Reading a Minibinder Interface on a Tetratricopeptide Repeat Protein

A phenylalanine on a loop between helices is the landmark of this site on a tetratricopeptide repeat protein from Enterobacter cloacae. The binder was a 75-residue miniprotein. All structures and binding effects described here, however plausible, were computed and never measured.

Target sequence: MRLLFFLFIISATSCVSQPTNIDLATETNADDLYTIANMYSSGFGAPKDIGTAFKLYEKAARLGNVDAQLAVGDFYYDGTEVQRSYSKARYWYEKSARGGNAISQSNLGYMYLNGEGVSVDNKPARFWFELAVKQGDPAAECFFGV

Starting binder: QEDLSDGQFFHRRRYRQDEEVFEEFERLFEELENSTDPEERAEVIEEIAELIEEYPSYFKRNDHLVKAFLAAAAQ

Predicted complex (target, then binder):
Amino acid sequence: MRLLFFLFIISATSCVSQPTNIDLATETNADDLYTIANMYSSGFGAPKDIGTAFKLYEKAARLGNVDAQLAVGDFYYDGTEVQRSYSKARYWYEKSARGGNAISQSNLGYMYLNGEGVSVDNKPARFWFELAVKQGDPAAECFFGV
Amino acid sequence: QEDLSDGQFFHRRRYRQDEEVFEEFERLFEELENSTDPEERAEVIEEIAELIEEYPSYFKRNDHLVKAFLAAAAQ
């Protein structure tokens, strides 16, 4: 049983040895940029470099990758590699939330509820939290009542 | 010992799970890279495969880890 599972994994992905010589300045695949950013953020597959990771996340986010948009929002929310800015965090969370990212929907709802980078406004807060709850986001369910 | 505000705690929840999954993957991957015994290697490969199955969303978002695992397991 376990050996057959092992053989499935090996046979499914044996062709993944492409080197990391992609020209990052000209790369336009948002998902590839997001993957490479993760490598620099973790230090796995590339030297750990959070500054480079942020630049790649930002490019992937501008190209529409919703997970990268969440990540850029988090960089601005925490002030990691950039000066903290709740208004910029909210901007990127909104883009990600409109793209269907449940975590970003919860984060955005929280920001409206508590006036982070925006005046307190329970109407958009409820709207975004309800979307996240529909997707089963644990934080939204715990915080906003499921 | 982080001193997080309530807002930072709320917004970091995904990162905490992701960090835990990555730390476990990294620990197992290092064990695989250091092992020369075929039976020990098979056991570690099985543990990594189980971790990937347990957190499919995380490993979909971090496909480079799966690719590195499969390359190392093929040795």
């Amino acid at each position: 049983m376990r050996l057959l599972f092992f053989l499935f994994i090996i046979s499914a992905t044996s062709c993944v040895s492409q080197p990391t010589n992609i020209d990052l300045a000209t790369e336009t695949n948002a998902d590839d940029l997001y993957t490479i950013a993760n490598m620099y953020s973790s230090g796995f597959g590339a030297p750990k470099d959070i500054g480079t990771a942020f630049k790649l996340y930002e490019k992937a986010a501008r190209l529409g990758n919703v997970d990268a948009q969440l990540a850029v929002g988090d960089f601005y929310y925490d002030g990691t590699e950039v000066q903290r800015s709740y208004s910029k965090a909210r901007y990127w969370y909104e883009k990600s939330a409109r793209g269907g990212n449940a975590i970003s929907q919860s984060n955005l709802g929280y920001m409206y509820l508590n006036g982070e980078g925006v005046s307190v406004d329970n109407k958009p807060a409820r709207f975004w939290f309800e979307l996240a709850v529909k997707q089963g986001d644990p934080a939204a369910e715990c915080f906003f009542g499921v | 010992q982080e001193d997080l505000s309530d807002g930072q705690f709320f917004h970091r929840r995904r990162y905490r799970q992701d960090e835990e999954v990555f730390e476990e993957f990294e620990r197992l991957f290092e064990e695989l890279e250091n092992s020369t015994d075929p039976e020990e290697r098979a056991e570690v490969i099985e543990e990594i495969a189980e971790l990937i199955e347990e957190y499919p969303s995380y490993f979909k978002r971090n496909d480079h880890l799966v690719k590195a695992f499969l390359a190392a397991a093929a040795q």

In the starting model, the binder's F22, F25, F29, H64, L65 and A68 surrounded that phenylalanine, the target's F44. Binder residues 7 to 15 reached a second patch around the target's D74, Y77 and Y110. Each step applied its swaps to the baseline, meaning the best design so far, and was judged against it. Swapped residues always belong to the binder.

Step 1. F25V/E46R changed F25 in helix 1, which lay against the target's F44, and E46 in helix 2, which had no steady contact. Predicted binding after these swaps was weaker, and the starting design stayed. The variant could not be placed on the target with confidence. Valine is much shorter than phenylalanine and may have left F44 poorly covered, though the charge reversal could also have mattered.

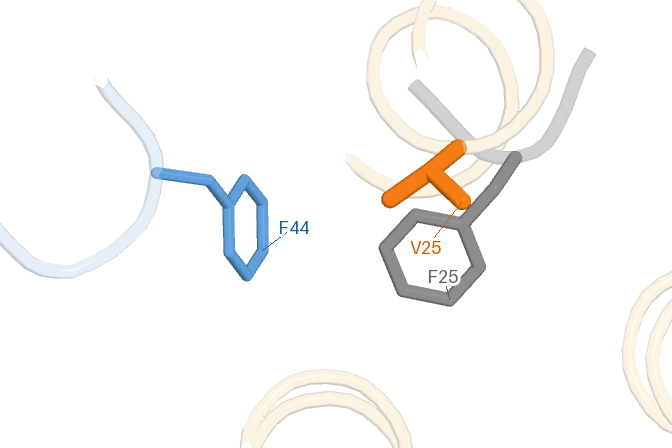
F25V near the target's F44, overlaid on the earlier pose, with the old side chain gray, the new one orange and target residues blue. The close-ups each come from a single predicted structure, whose polar contacts are dashed; the text follows the consensus of the predictions, so the two can differ.

Step 2. Q8V/L65F altered loop residue Q8, which grazed the target's Y77 and R84, and L65 in helix 4, another neighbor of F44. In this variant, the binder's modelled hold on the target was weaker, so neither swap was kept. No reliable pose emerged. A rigid ring may have crowded a space that suited leucine, but Q8V could have shared the blame.

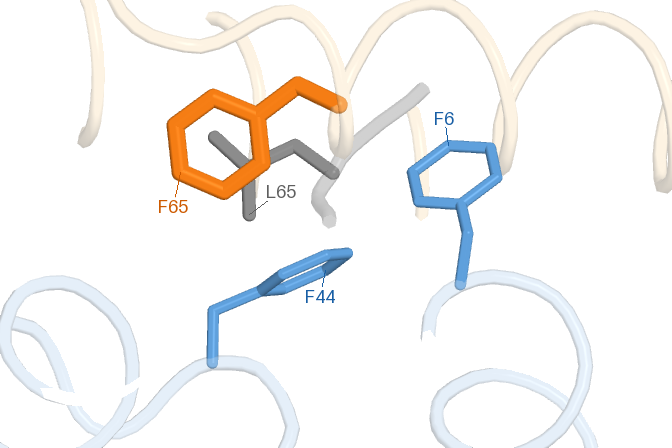
L65F with the target's F6 and F44.

Step 3. D3N/Y15I replaced D3, a loop residue with no steady contact, and Y15 in helix 1, which lay against the target's D74 and hydrogen-bonded to it. Predicted affinity was greatly improved, and this became the baseline. N3 stayed clear of the target, I15 only brushed D74 and D78, and the pose shifted, taking the binder's H11 off the target's N107. These contacts do not explain the gain, although a smaller residue at 15 may have let the helix settle better.

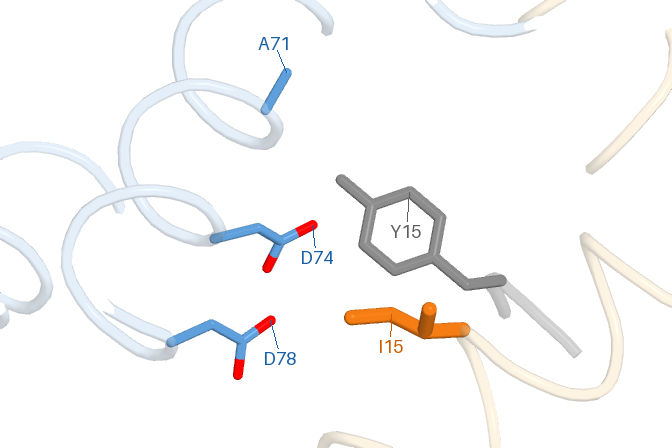
Y15I with the target's A71, D74 and D78.

Step 4. F10W/R14E changed loop residue F10, which rested on the target's S106, Y110 and A139, and R14 in helix 1, which formed a salt bridge with D74 and leaned on I103. The pair was predicted to be a major setback and was dropped. No dependable complex was found. Glutamate would face D74 with a like charge, turning attraction into repulsion, and tryptophan may also have been too bulky.

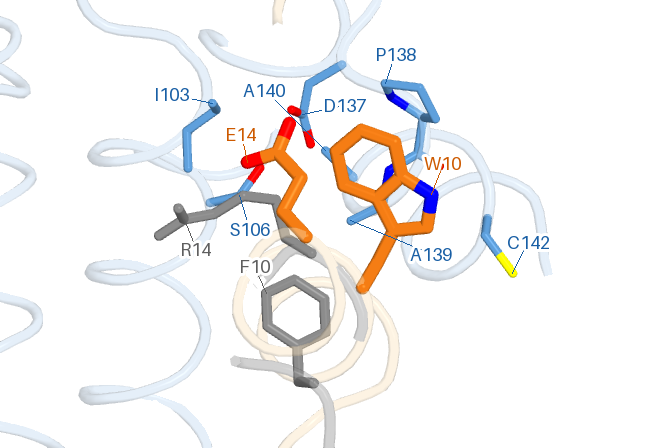
F10W/R14E overlaid on the earlier pose, with target residues including I103, S106 and A139.

Step 5. I15Y/H64L restored tyrosine where I15 brushed the target's D74 and D78, and replaced H64 in helix 4, which sat on T35, N38 and M39. Computed binding went down sharply, leaving the baseline as it was. The variant had no trustworthy pose. Reversing Y15I may have undone the earlier gain, and leucine lacks the flat ring that histidine laid on this surface.

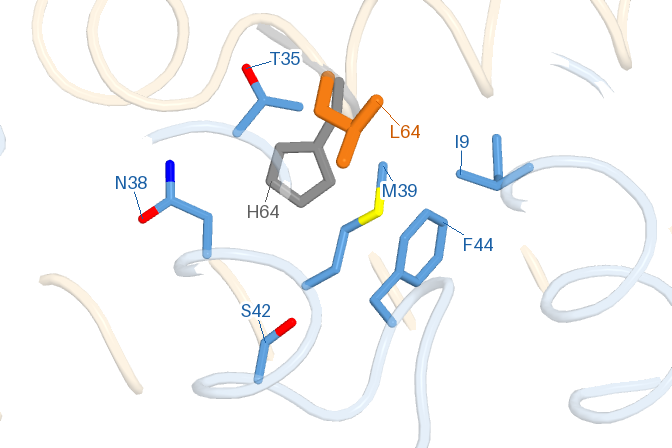
H64L overlaid on the earlier pose, with target residues including T35, N38, M39 and F44.

Step 6. H11P/H64Y replaced two histidines. H11, at the start of helix 1, touched the target's D74 and Y77 and hydrogen-bonded to D78 and Y93, while H64 sat on T35, N38 and M39. Binding after these swaps was predicted to be stronger, and both were carried forward. In a shifted pose, P11 nestled against Y77, N107 and Y110. Y64 kept the histidine's partners, reached F44, and hydrogen-bonded to S42 and the backbone of N38. The binder's N62 also gained a hydrogen bond to N38, although its G7 and Q8 left Y77 and its R12 came near the like-charged R84. Proline suits a helix's first turn and packs well on aromatic rings, and tyrosine covers more surface than histidine, so either swap could have helped.

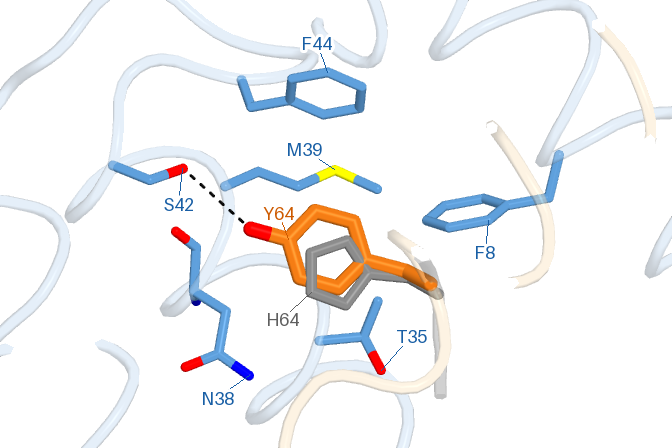
H64Y with target residues including T35, N38, M39, S42 and F44.

Step 7. S57A/R61E altered two residues in helix 3. S57 grazed the target's I103, while R61 lay against I103 and used its own backbone to hydrogen-bond to Y34 and N38. The variant's predicted hold on the target was weaker, and it was set aside. A57 had no steady contact, and E61 lost those hydrogen bonds and scarcely reached I103. The pose moved, giving the binder's R12 a salt bridge with D74 but pulling P11 off all three partners. Glutamate may have been too short to cover I103, or unwelcome near the target's acidic D67.

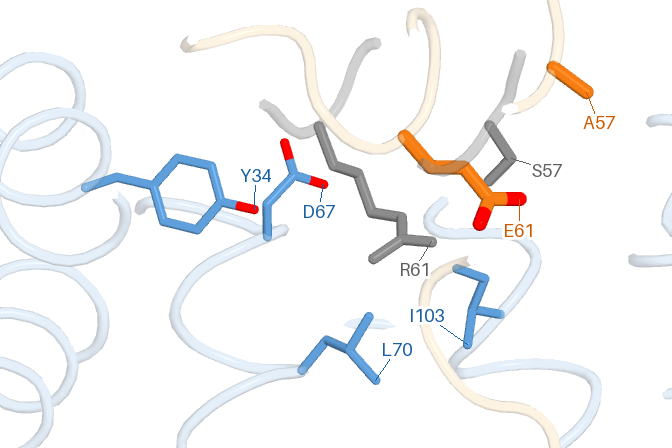
S57A/R61E with the target's Y34, D67, L70 and I103.

Step 8. F22H/Y64L changed F22 in helix 1, which rested on the target's S42 and F44, and Y64, with its hydrogen bonds and its packing on T35, N38, M39 and F44. Predicted affinity was badly compromised, so the baseline held. No convincing pose was obtained. Histidine is more polar than phenylalanine and leucine has no ring, so the enclosure of F44 probably suffered, perhaps from both sides.

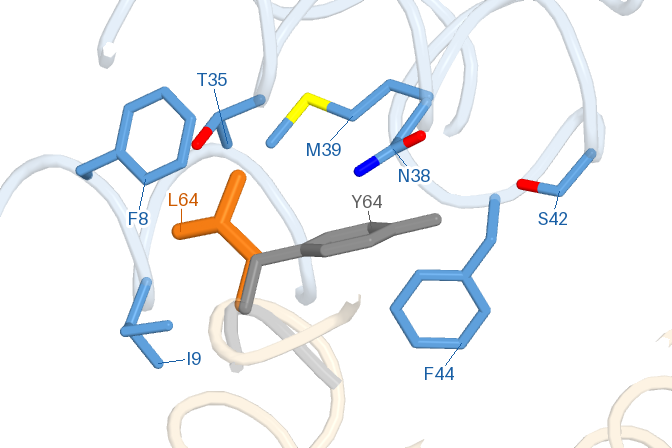
Y64L overlaid on the earlier pose, with target residues including N38, M39, S42 and F44.

Step 9. R14T/F25I replaced R14, the partner of the target's D74 and I103, and F25, which bordered F44. The prediction was a large setback, and the swaps were discarded. The binder found no clear seat on the target. Threonine cannot form a salt bridge, and isoleucine offers F44 no aromatic face. Both also branch next to the backbone, which helices tend to disfavor.

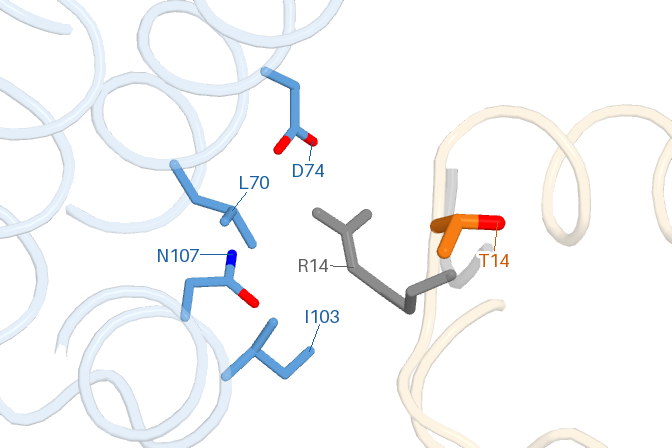
R14T overlaid on the earlier pose, with the target's L70, D74, I103 and N107.

Step 10. F10A/L65M changed F10, now resting on the target's Y110, and L65, which lay against F44. Modelled binding fell steeply, and neither swap was retained. Both new residues kept those partners, but the pose shifted and the binder's Y64 lost its hydrogen bond to the backbone of N38. Its F9 gained contact with the target's F143, and its E33 a salt bridge with R2. A contact can survive while shrinking: alanine presumably covered far less of Y110, and flexible methionine may have fitted less snugly than leucine.

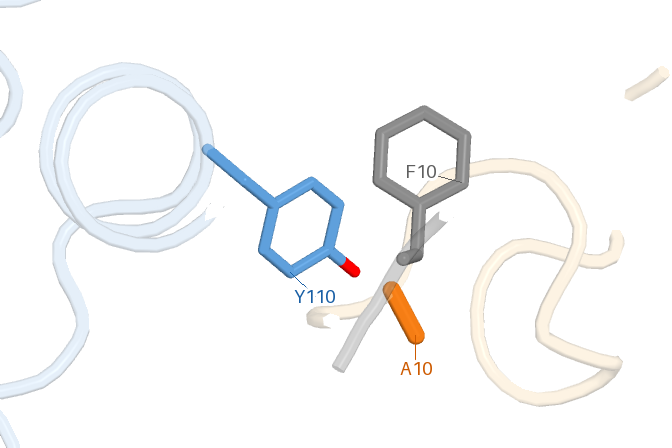
F10A with the target's Y110.

Step 11. R61F/K67T replaced R61, with its contacts to the target's Y34, N38 and I103, and K67 in helix 4, which touched I9. Predicted binding afterward was much weaker, and the baseline was unchanged. The placement was too uncertain to read contacts from. Arginine offers a flexible hydrocarbon stem with a positive tip, a combination that neither phenylalanine nor the earlier glutamate supplied, though K67T may have cost something too.

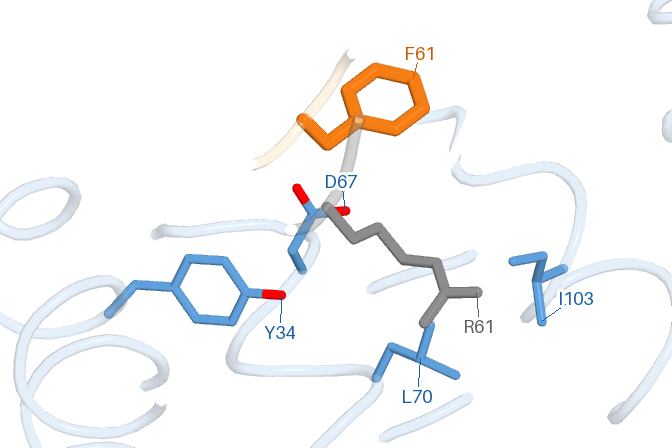
R61F overlaid on the earlier pose, with the target's Y34, D67, L70 and I103.

Step 12. R12P/I15V altered helix 1. R12 lay on the target's Y77 and formed a salt bridge with D78, close to R84, while I15 now rested on D74. In this variant the computed hold was far weaker, and it went no further. There was no credible pose. A second proline directly after P11 may have distorted the helix, and valine may have been too short at 15.

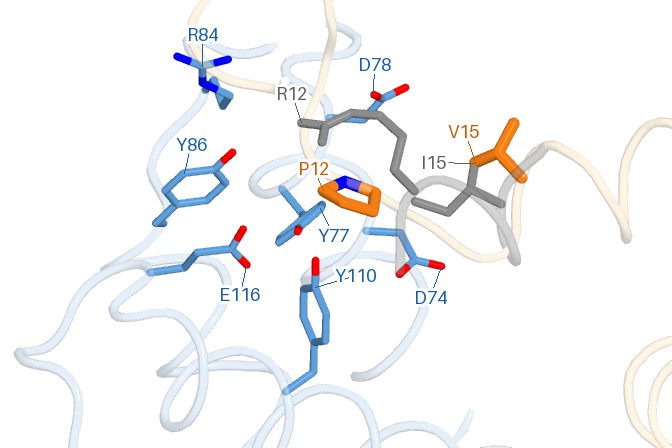
R12P/I15V overlaid on the earlier pose, with target residues including D74, Y77, D78 and R84.

Step 13. F9M/I15V/R61E/K67R changed loop residue F9 on the target's A139, I15 on D74, R61 by Y34, N38 and I103, and K67 on I9. Expected affinity was severely compromised, and all four were dropped. No pose could be trusted. I15V and R61E had each appeared in a losing variant already, which made them suspects without convicting either.

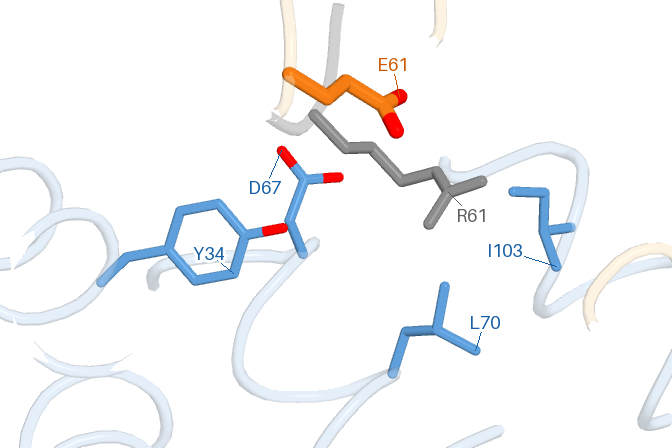
R61E with the target's Y34, D67, L70 and I103.

Step 14. F22M/F25V replaced two rings that lay against the target's F44, with F22 also touching S42. This was predicted to be a serious setback, so the baseline stood. The complex was not modelled with confidence. Both replacements were hydrophobic, which suggests that enclosing F44 depended on size and shape as well as greasiness.

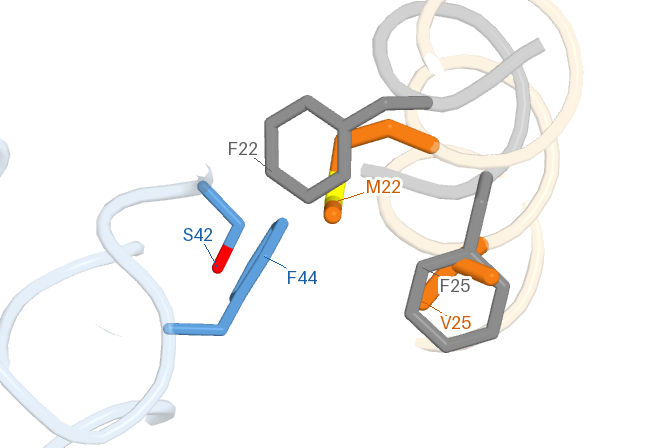
F22M/F25V with the target's S42 and F44.

Step 15. F25Q/S57F changed F25, beside the target's F44, and S57, which just reached I103. Predicted binding dropped heavily, and the pair was rejected. Again no firm pose appeared. Glutamine would put a polar amide into a hydrophobic cluster, while a ring at 57 might have collided with I103.

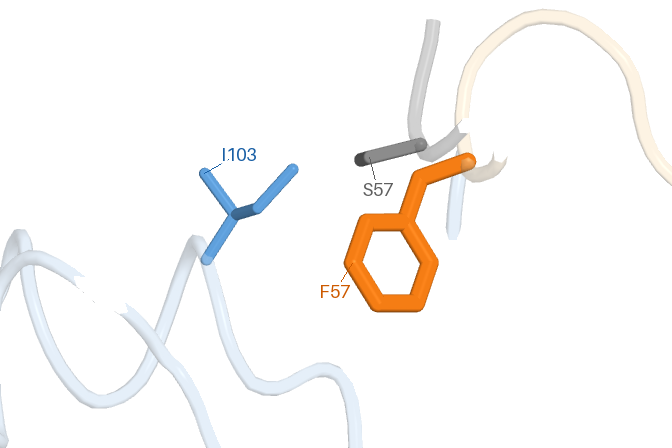
S57F overlaid on the earlier pose, with the target's I103.

Step 16. F9L/R12G/K60R/Y64F changed F9 on the target's A139, R12 by Y77, D78 and R84, K60 in helix 3, which had no steady contact, and Y64 on T35, N38, M39 and F44. Binding after these swaps was predicted to be stronger, making this the baseline. The pose shifted, with L9 brushing N107 and G12 brushing Y77. R60 formed a salt bridge with D67, and F64 kept the tyrosine's packing without its hydrogen bonds. The binder's R16 now paired with D78. The new bridge to D67 and the removal of a positive charge near R84 are plausible causes, but neither was tested alone.

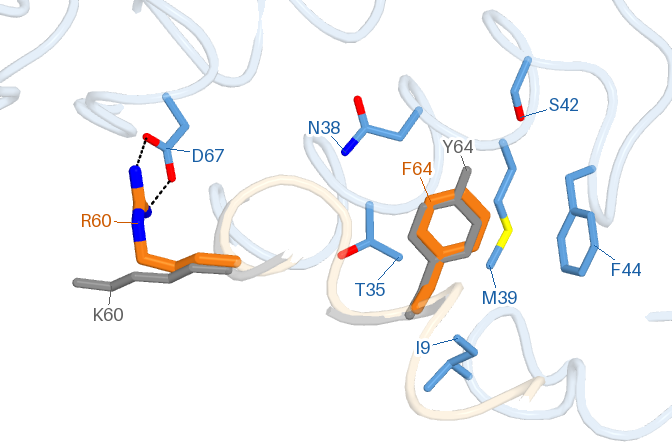
K60R/Y64F with target residues including N38, M39, F44 and D67.

Step 17. D6A/F64Y replaced D6, a loop residue with no steady contact, and F64, which lay on the target's T35, N38, M39 and F44. The binder's predicted hold was essentially unchanged, and the baseline was kept. A6 made no steady contact either, while Y64 regained the hydrogen bonds to S42 and the backbone of N38. Unless D6A masked an effect, the ring mattered more than its hydroxyl, perhaps because the new bonds merely replaced bonds to water.

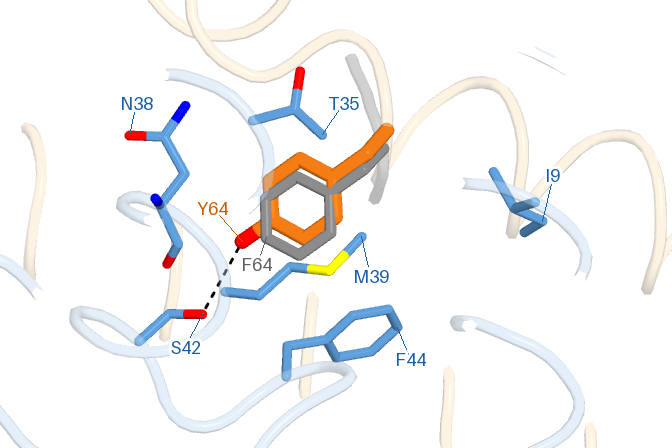
F64Y with target residues including N38, M39, S42 and F44.

The best design came from step 16 and carried D3N/F9L/H11P/R12G/Y15I/K60R/H64F. It had a confidently modelled interface and was predicted to bind far better than the start.

Final binder: QENLSDGQLFPGRRIRQDEEVFEEFERLFEELENSTDPEERAEVIEEIAELIEEYPSYFRRNDFLVKAFLAAAAQ

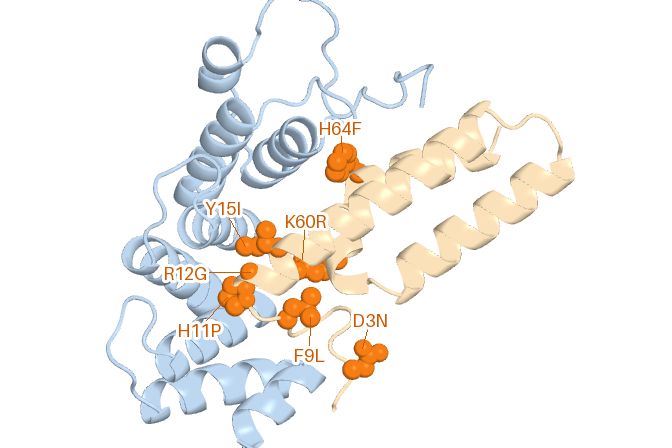
The final complex, with the target pale blue, the binder pale orange and side chains that differ from the start as orange spheres.

The predictions favor a hydrophobic enclosure for the target's F44, built from phenylalanines at binder positions 22, 25 and 29, leucine at 65 and alanine at 68. Position 64 appears to need phenylalanine or tyrosine, spanning the target's T35, N38, M39 and F44. At the second patch, they favor F10 against the target's Y110 and F143, P11 against Y77, N107 and Y110, and isoleucine at 15. Binder arginines at 14, 16 and 60 meet the target's D74, D78 and D67, while R61 covers I103 and, with N62, hydrogen-bonds to N38.

The predictions argue against shrinking or polarizing the rings around F44, replacing leucine at 65 or phenylalanine at 10, and putting leucine at 64 or proline at 12. They also disfavor losing arginine at 14 or 61, including swaps to an acid. Because every step combined swaps, these preferences are inferences, best supported where a pattern recurred, as at binder positions 25, 61 and 64.